# Sequence variants of a minibinder against V/A-type H+-transporting ATPase subunit F

The target was subunit F of the V/A-type H+-transporting ATPase from Tissierella.

Target sequence: MKSFLISDNKDTIIGLRLAGIEGALAETKEDVEFYFSKAVHDPNVGIIIITEKIFEEMKEKVLDLKRTGNSQIIATIPDRTGLRDKNFIMRHIKESIGIKI

Starting binder sequence: PTYSERFAALIVKQMRRILAAYKYFKRKLKKLNDSGDDSDDTKKEKERIRRYSRILANALLTIILIVKANFPDDPKAARQARSILIELLEAMAS

The two are predicted to dock like this:
């Protein structure tokens, strides 16, 4: 069982590949649909990691997969070097695991 | 149940890989800073390391939230996520 990253951001693809996480650069809507479908149908993929723009493009399909009992985890991570809502994420981390920052 | 445990183990494994890569880049940045080399090539390398470090840290923080959302009743996964967050914060401060 492995993870697979789909992102339109080259730095994200490279950065996570250096961490040993394989992925595909999706530059077009057709690329996104192709790689997402391929990952969904791969029995060796347990976690699909997508960046925020990919999620927005595939949002309805992602929600539909969760409703129909898809067992894979779809993890959405930030697009760029910053968090989209830094205060929200940090607040949730503090509440979720009891860490003071 | 055992399928859920396998998924939790997979996501924790990915978090640890990201943490290890972050720590590697932090050590590499420290070496470059300590070298005193102020060449343009070194400045470019520091900028690349900073970009990748921020991407890795942000991804890790986000994935910690995903562990909470997908495994609310798994105390082992929660404990491992907490340990990983502490290590990340220590590495960020160094």
């Amino acid at each position: 069982m492995k993870s697979f990253l789909i992102s339109d951001n080259k730095d994200t693809i490279i950065g996570l590949r250096l961490a040993g996480i394989e992925g595909a650069l999706a530059e077009t809507k057709e690329d996104v649909e192709f790689y997402f479908s391929k990952a969904v149908h791969d029995p060796n993929v347990g976690i699909i990691i997508i960046t925020e723009k990919i999620f927005e493009e595939m949002k309805e399909k992602v929600l539909d997969l969760k409703r129909t009992g898809n067992s894979q985890i779809i993890a959405t991570i930030p697009d760029r070097t910053g968090l989209r809502d830094k205060n929200f994420i940090m607040r949730h981390i503090k509440e979720s695991i009891g860490i003071k920052i | 149940p055992t399928y859920s445990e396998r998924f939790a183990a997979l996501i924790v494994k990915q978090m640890r890989r990201i943490l290890a890569a972050y720590k590697y880049f932090k050590r590499k940045l420290k070496k470059l800073n300590d070298s005193g080399d102020d060449s343009d090539d070194t400045k470019k390398e520091k900028e690349r390391i900073r970009r990748y470090s921020r991407i890795l840290a942000n991804a890790l923080l986000t994935i910690i939230l995903i562990v909470k959302a997908n495994f609310p009743d798994d105390p082992k996964a929660a404990r491992q996520a907490r340990s990983i967050l502490i290590e990340l914060l220590e590495a960020m401060a160094s």

All structures and mutation effects described here were computed from predictions of the complex, and none was measured.

1. Mutating R to N at position 51 left predicted affinity unchanged. In the binder's second helix, R51 had formed a salt bridge with target D11. The asparagine hydrogen-bonded to D11 and touched target T81, which may have offset the lost charge pairing. The starting design remained the current lead.

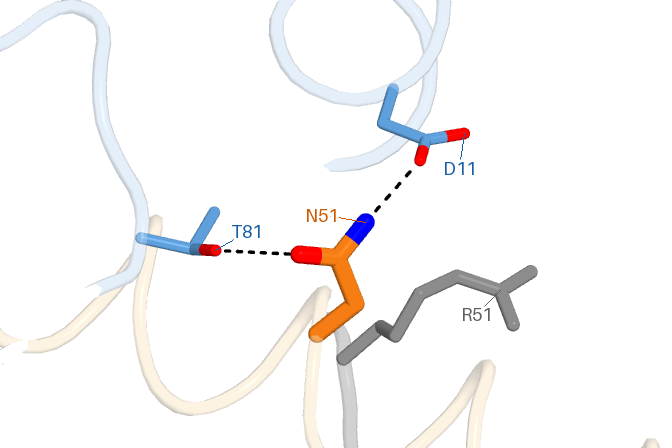
R to N at position 51, with the old side chain in gray, the new one in orange and target D11 and T81 in blue. Dashes in these pictures mark polar contacts in a single prediction; some don't hold up in repeat predictions, and the text doesn't count them.

2. R to M at position 6 had a neutral predicted effect and was not kept. This first-helix arginine had no consistent partner, and methionine only grazed target M1, while binder F7 lost contact with target G46.

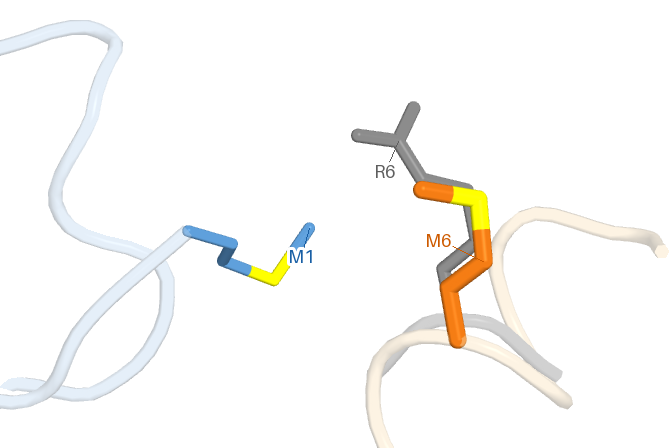
R to M at position 6, beside target M1.

3. With R to L at position 54, in the second helix, the mutant came out level with the current lead and was set aside. The side chain traded target T81 for G82 and L83, but binder L85 lost target I97 and I99, possibly cancelling any benefit.

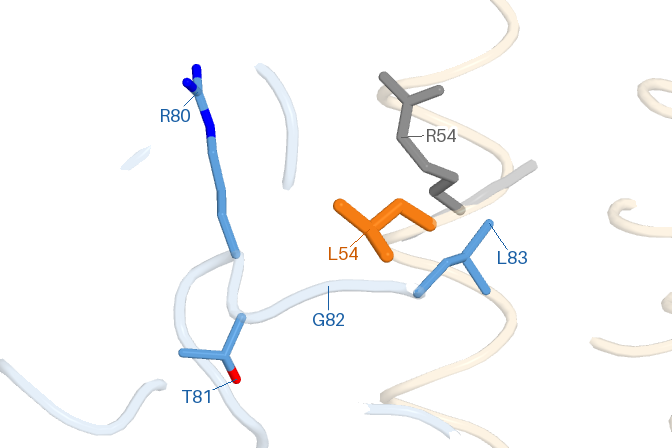
R to L at position 54, with target R80, T81, G82 and L83.

4. A mutant combining K to R at position 28 and I to T at position 55 came out behind in the prediction and was dropped. K28, in the first helix, had made no stable contact, whereas I55, in the second, had rested against target D11 and T12. A smaller, polar threonine might fill that site poorly, but the mutant could not be placed reliably on the target, and neither mutation was tested alone.

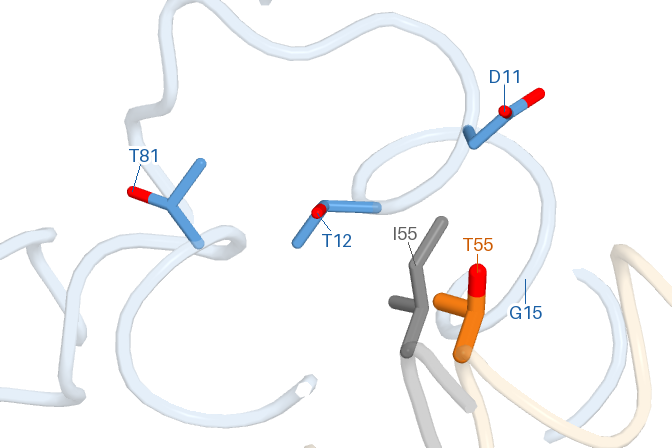
I to T at position 55, with target D11, T12, G15 and T81.

5. Predicted affinity increased with F to L at position 25, and this mutant became the current lead. Both residues met target L18 from the first helix, but new contacts appeared nearby: binder I18 with target A19, binder A21 with target L18, and binder L56 with target G15. The smaller leucine probably let its neighbours settle closer to this target helix.

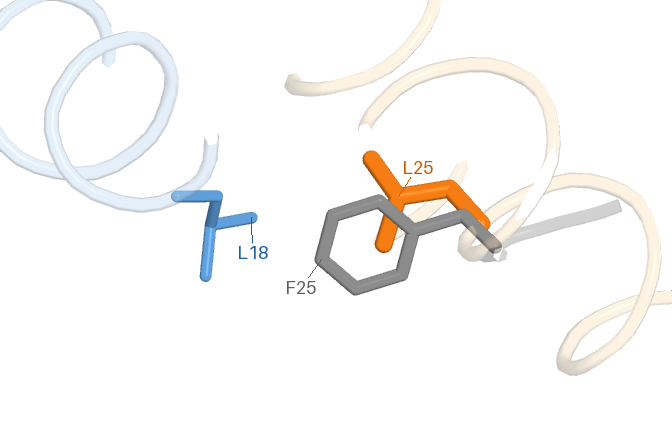
F to L at position 25, beside target L18.

6. The predicted effect of A to S at position 21 was negative, so alanine stayed. This first-helix residue had lain against target L18 and A19. Serine kept A19 and hydrogen-bonded to the L18 backbone, but binder L56 lost target G15 and binder L61 lost target M90. The hydroxyl may have disturbed a close nonpolar fit.

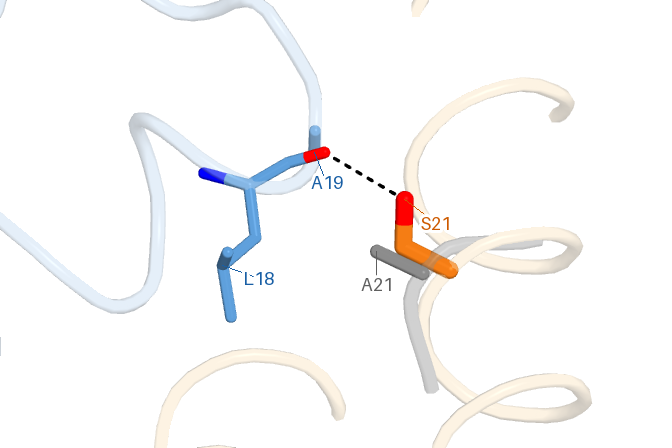
A to S at position 21, with target L18 and A19.

7. R to L at position 54, now in the L25 background, made no appreciable difference to the prediction and was not retained. Arginine had no regular partner here, and leucine reached target L83, but binder K68 lost its hydrogen bond to the backbone of target S96.

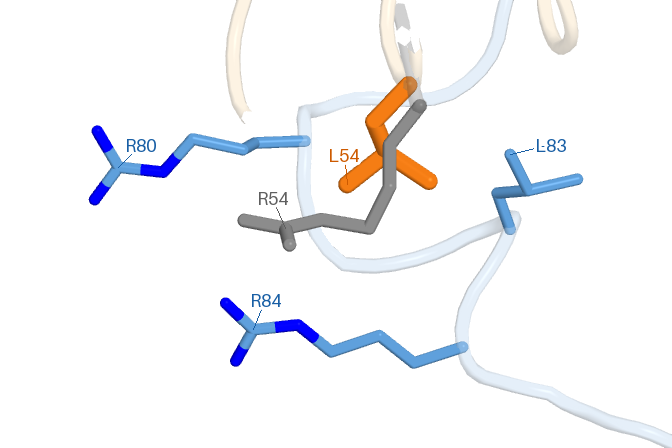
R to L at position 54, with target R80, L83 and R84.

8. Together, Q to N at position 14 and I to F at position 64 came out ahead in the prediction, and both were carried forward. In the first helix, Q14 had only brushed target S3 and I21, whereas the shorter asparagine hydrogen-bonded to S3 and sat against I21. In the second helix, the larger phenylalanine kept target I97 and added S96. Either the polar pairing or the broader packing could have been responsible.

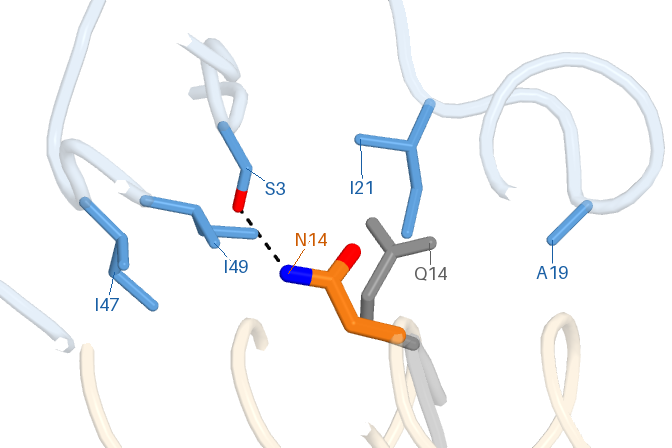
Q to N at position 14, with target S3, A19, I21, I47 and I49.

9. T to V at position 62 left predicted affinity about the same, and threonine was kept. From the second helix it had pressed against target I77 and P78, while valine made only glancing contact with these and with T76, L83 and I89. Exchanging a hydroxyl for a methyl group apparently offered little here.

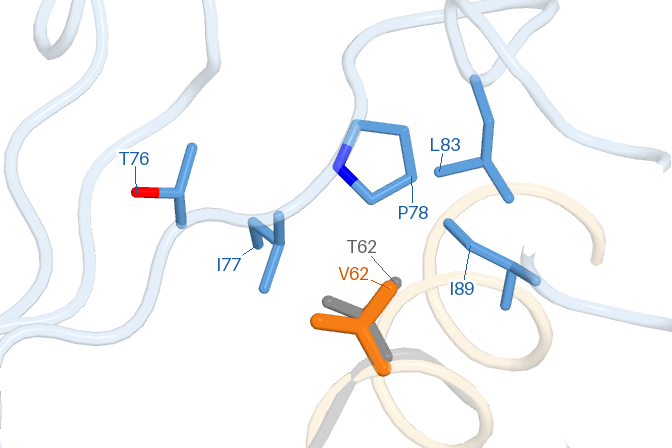
T to V at position 62, among target T76, I77, P78, L83 and I89.

10. R to L at position 54, made this time alongside N14 and F64, increased predicted affinity and entered the current lead. Arginine had touched target L83, and leucine contacted both L83 and D85. Binder I55 and N58 also gained target L83, and binder A57 gained target I89. Since the same mutation had twice been neutral, its value seemed to depend on a background in which the surrounding helix could close against the target.

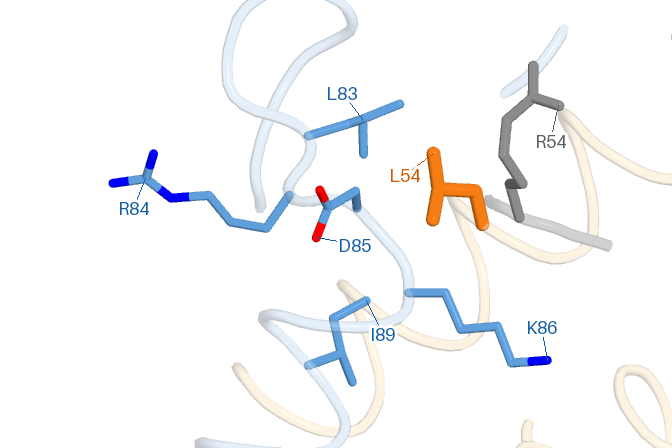
R to L at position 54, with target L83, R84, D85, K86 and I89.

11. The predicted effect of L to A at position 85, in the third helix, was neutral, and leucine stayed. It had covered target I93 and I97, whereas alanine scarcely reached I93. Gains elsewhere may have compensated, including binder F64 against target I97 and a hydrogen bond from binder K68 to the target S96 backbone.

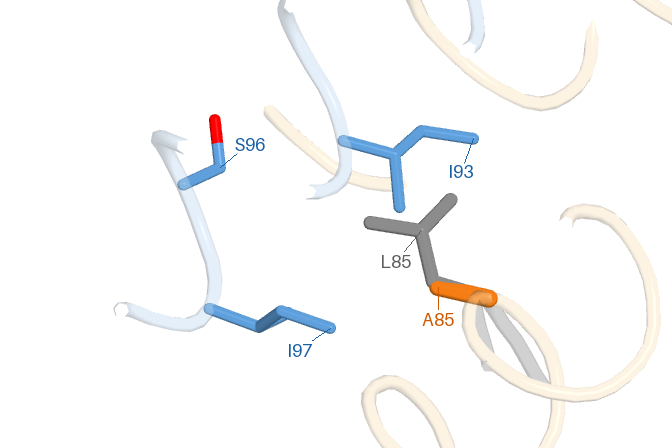
L to A at position 85, with target I93, S96 and I97.

12. Pairing Y to W at position 3 with I to E at position 18 put the mutant far behind in the prediction, and both first-helix mutations were discarded. Tryptophan exchanged a hydrogen bond to target S71 for contacts with M1, G46 and I73. Glutamate left the isoleucine's partners, target L16 and I21, for A19, and the binder shifted on the target. A charge facing that hydrophobic patch was a plausible cause, although this mutant could not separate the two mutations.

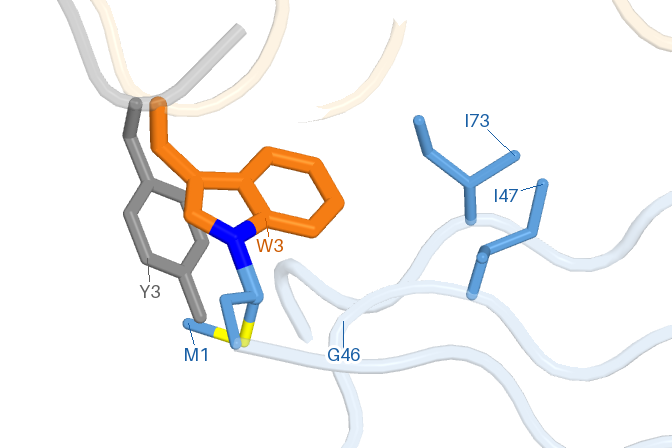
Y to W at position 3, with target M1, G46, I47 and I73 and the old binder superimposed on the new pose.

13. Predicted affinity decreased sharply with I to N at position 18 alone, and the current lead stood. Like glutamate, asparagine gave up target L16 and I21 for A19. The binder again moved, with its F7 losing target Q72 and I73. Because an uncharged polar residue sufficed, the loss of hydrophobic packing seemed a better explanation than charge alone.

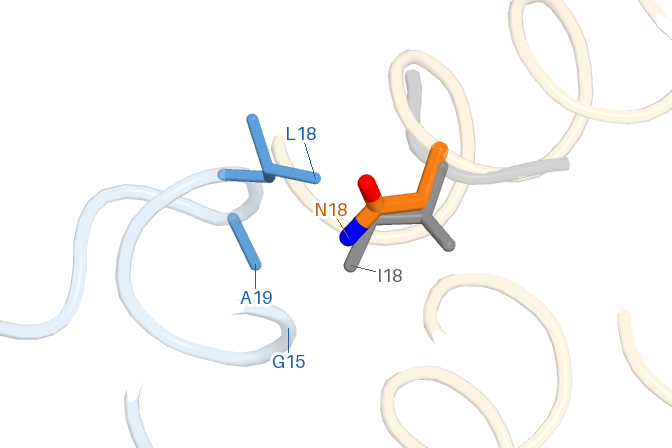
I to N at position 18, with target G15, L18 and A19 and the old binder superimposed on the new pose.

14. L to K at position 10 had a strongly negative predicted effect and was rejected. The first-helix leucine had nestled among target M1, K2, G46 and I47, of which lysine kept only M1, and binder N14 lost target I21. A positive charge probably suited neither the nonpolar surface nor the nearby target K2.

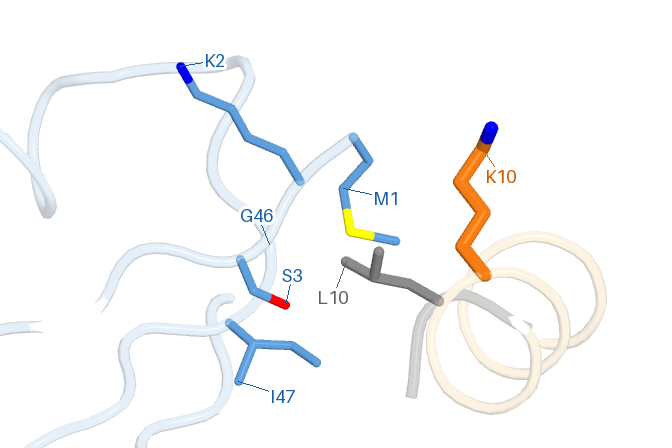
L to K at position 10, with target M1, K2, S3, G46 and I47.

15. The mutant with R to K at position 82, in the third helix, came out even in the prediction and was not adopted. Lysine still lay against target I97 but lacked the arginine's hydrogen bond to its backbone, suggesting that this bond contributed little.

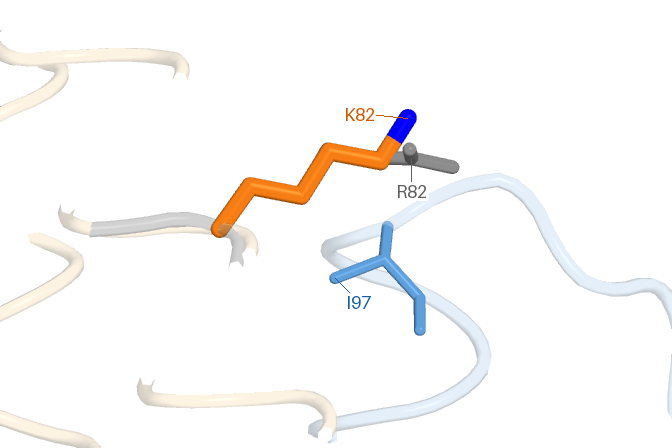
R to K at position 82, beside target I97.

16. The predicted effect of F to L at position 7 was positive, making this mutant the current lead. Leucine kept target M1, G46 and I73 and released S71 and Q72, while binder Y3 gained target M1 and binder N70 gained target I73. As at position 25, replacing a first-helix ring with a smaller hydrophobic group may have let neighbours approach.

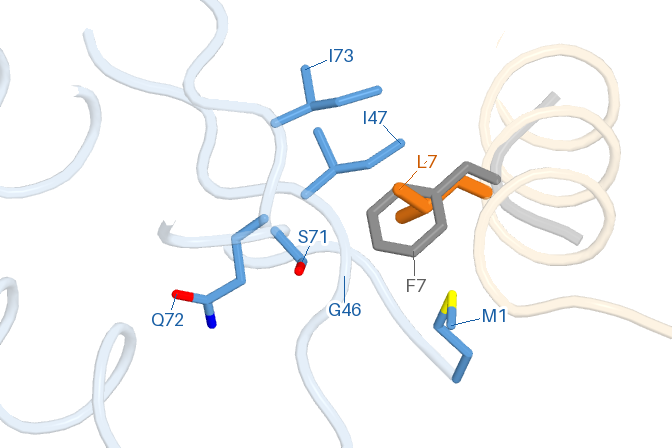
F to L at position 7, with target M1, G46, I47, S71, Q72 and I73.

17. On its own, Y to W at position 3 left predicted affinity essentially unchanged, so tyrosine remained. Tryptophan preserved the contacts with target M1 and S71 and added G46 and a hydrogen bond to the S71 backbone, gains that did not explain the flat result. Its tolerance here, albeit in a different background, further implicated position 18 in mutant 12.

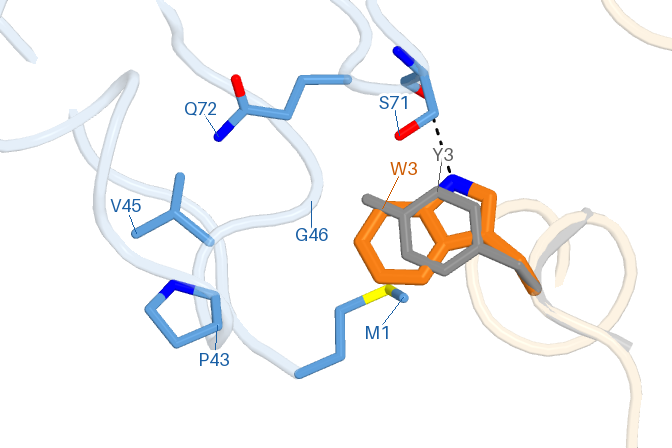
Y to W at position 3, with target M1, G46, S71 and their neighbours.

The best design overall was mutant 16, which came out far ahead of the start in the prediction and had a confidently modelled interface. It carried F to L at positions 7 and 25, Q to N at position 14, R to L at position 54 and I to F at position 64.

Final binder sequence: PTYSERLAALIVKNMRRILAAYKYLKRKLKKLNDSGDDSDDTKKEKERIRRYSLILANALLTIFLIVKANFPDDPKAARQARSILIELLEAMAS

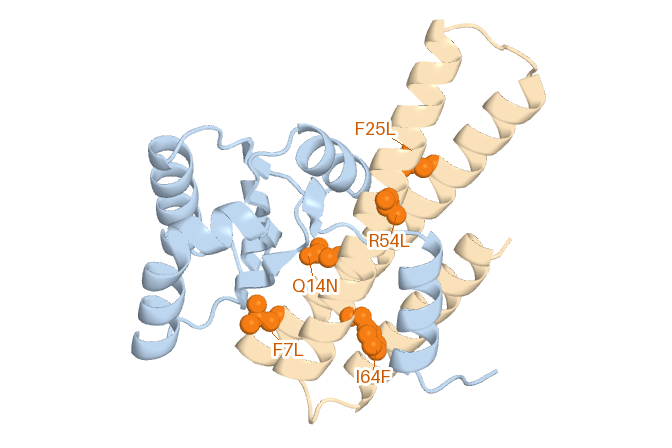
The final complex, with the target in pale blue, the binder in pale orange and side chains that differ from the start as orange spheres.

Against this target, the predictions favored a largely hydrophobic face with moderately sized side chains. On the binder's first helix, this meant L10 against target M1, K2 and I47, and I18 against target L16 and I21. Leucine was preferred to phenylalanine at positions 7 and 25, and alanine to serine at position 21. Binder N14, hydrogen-bonded to target S3, and binder F64, beside target S96, were favored as a pair, and leucine at position 54 helped only once they were present. Binder I55 covered target D11, T12 and L83, though the evidence for keeping it came only from a double mutant. Positions 3, 6, 51, 62, 82 and 85 tolerated the substitutions tried. The predictions argued most strongly against placing polar or charged side chains at binder positions 10 and 18.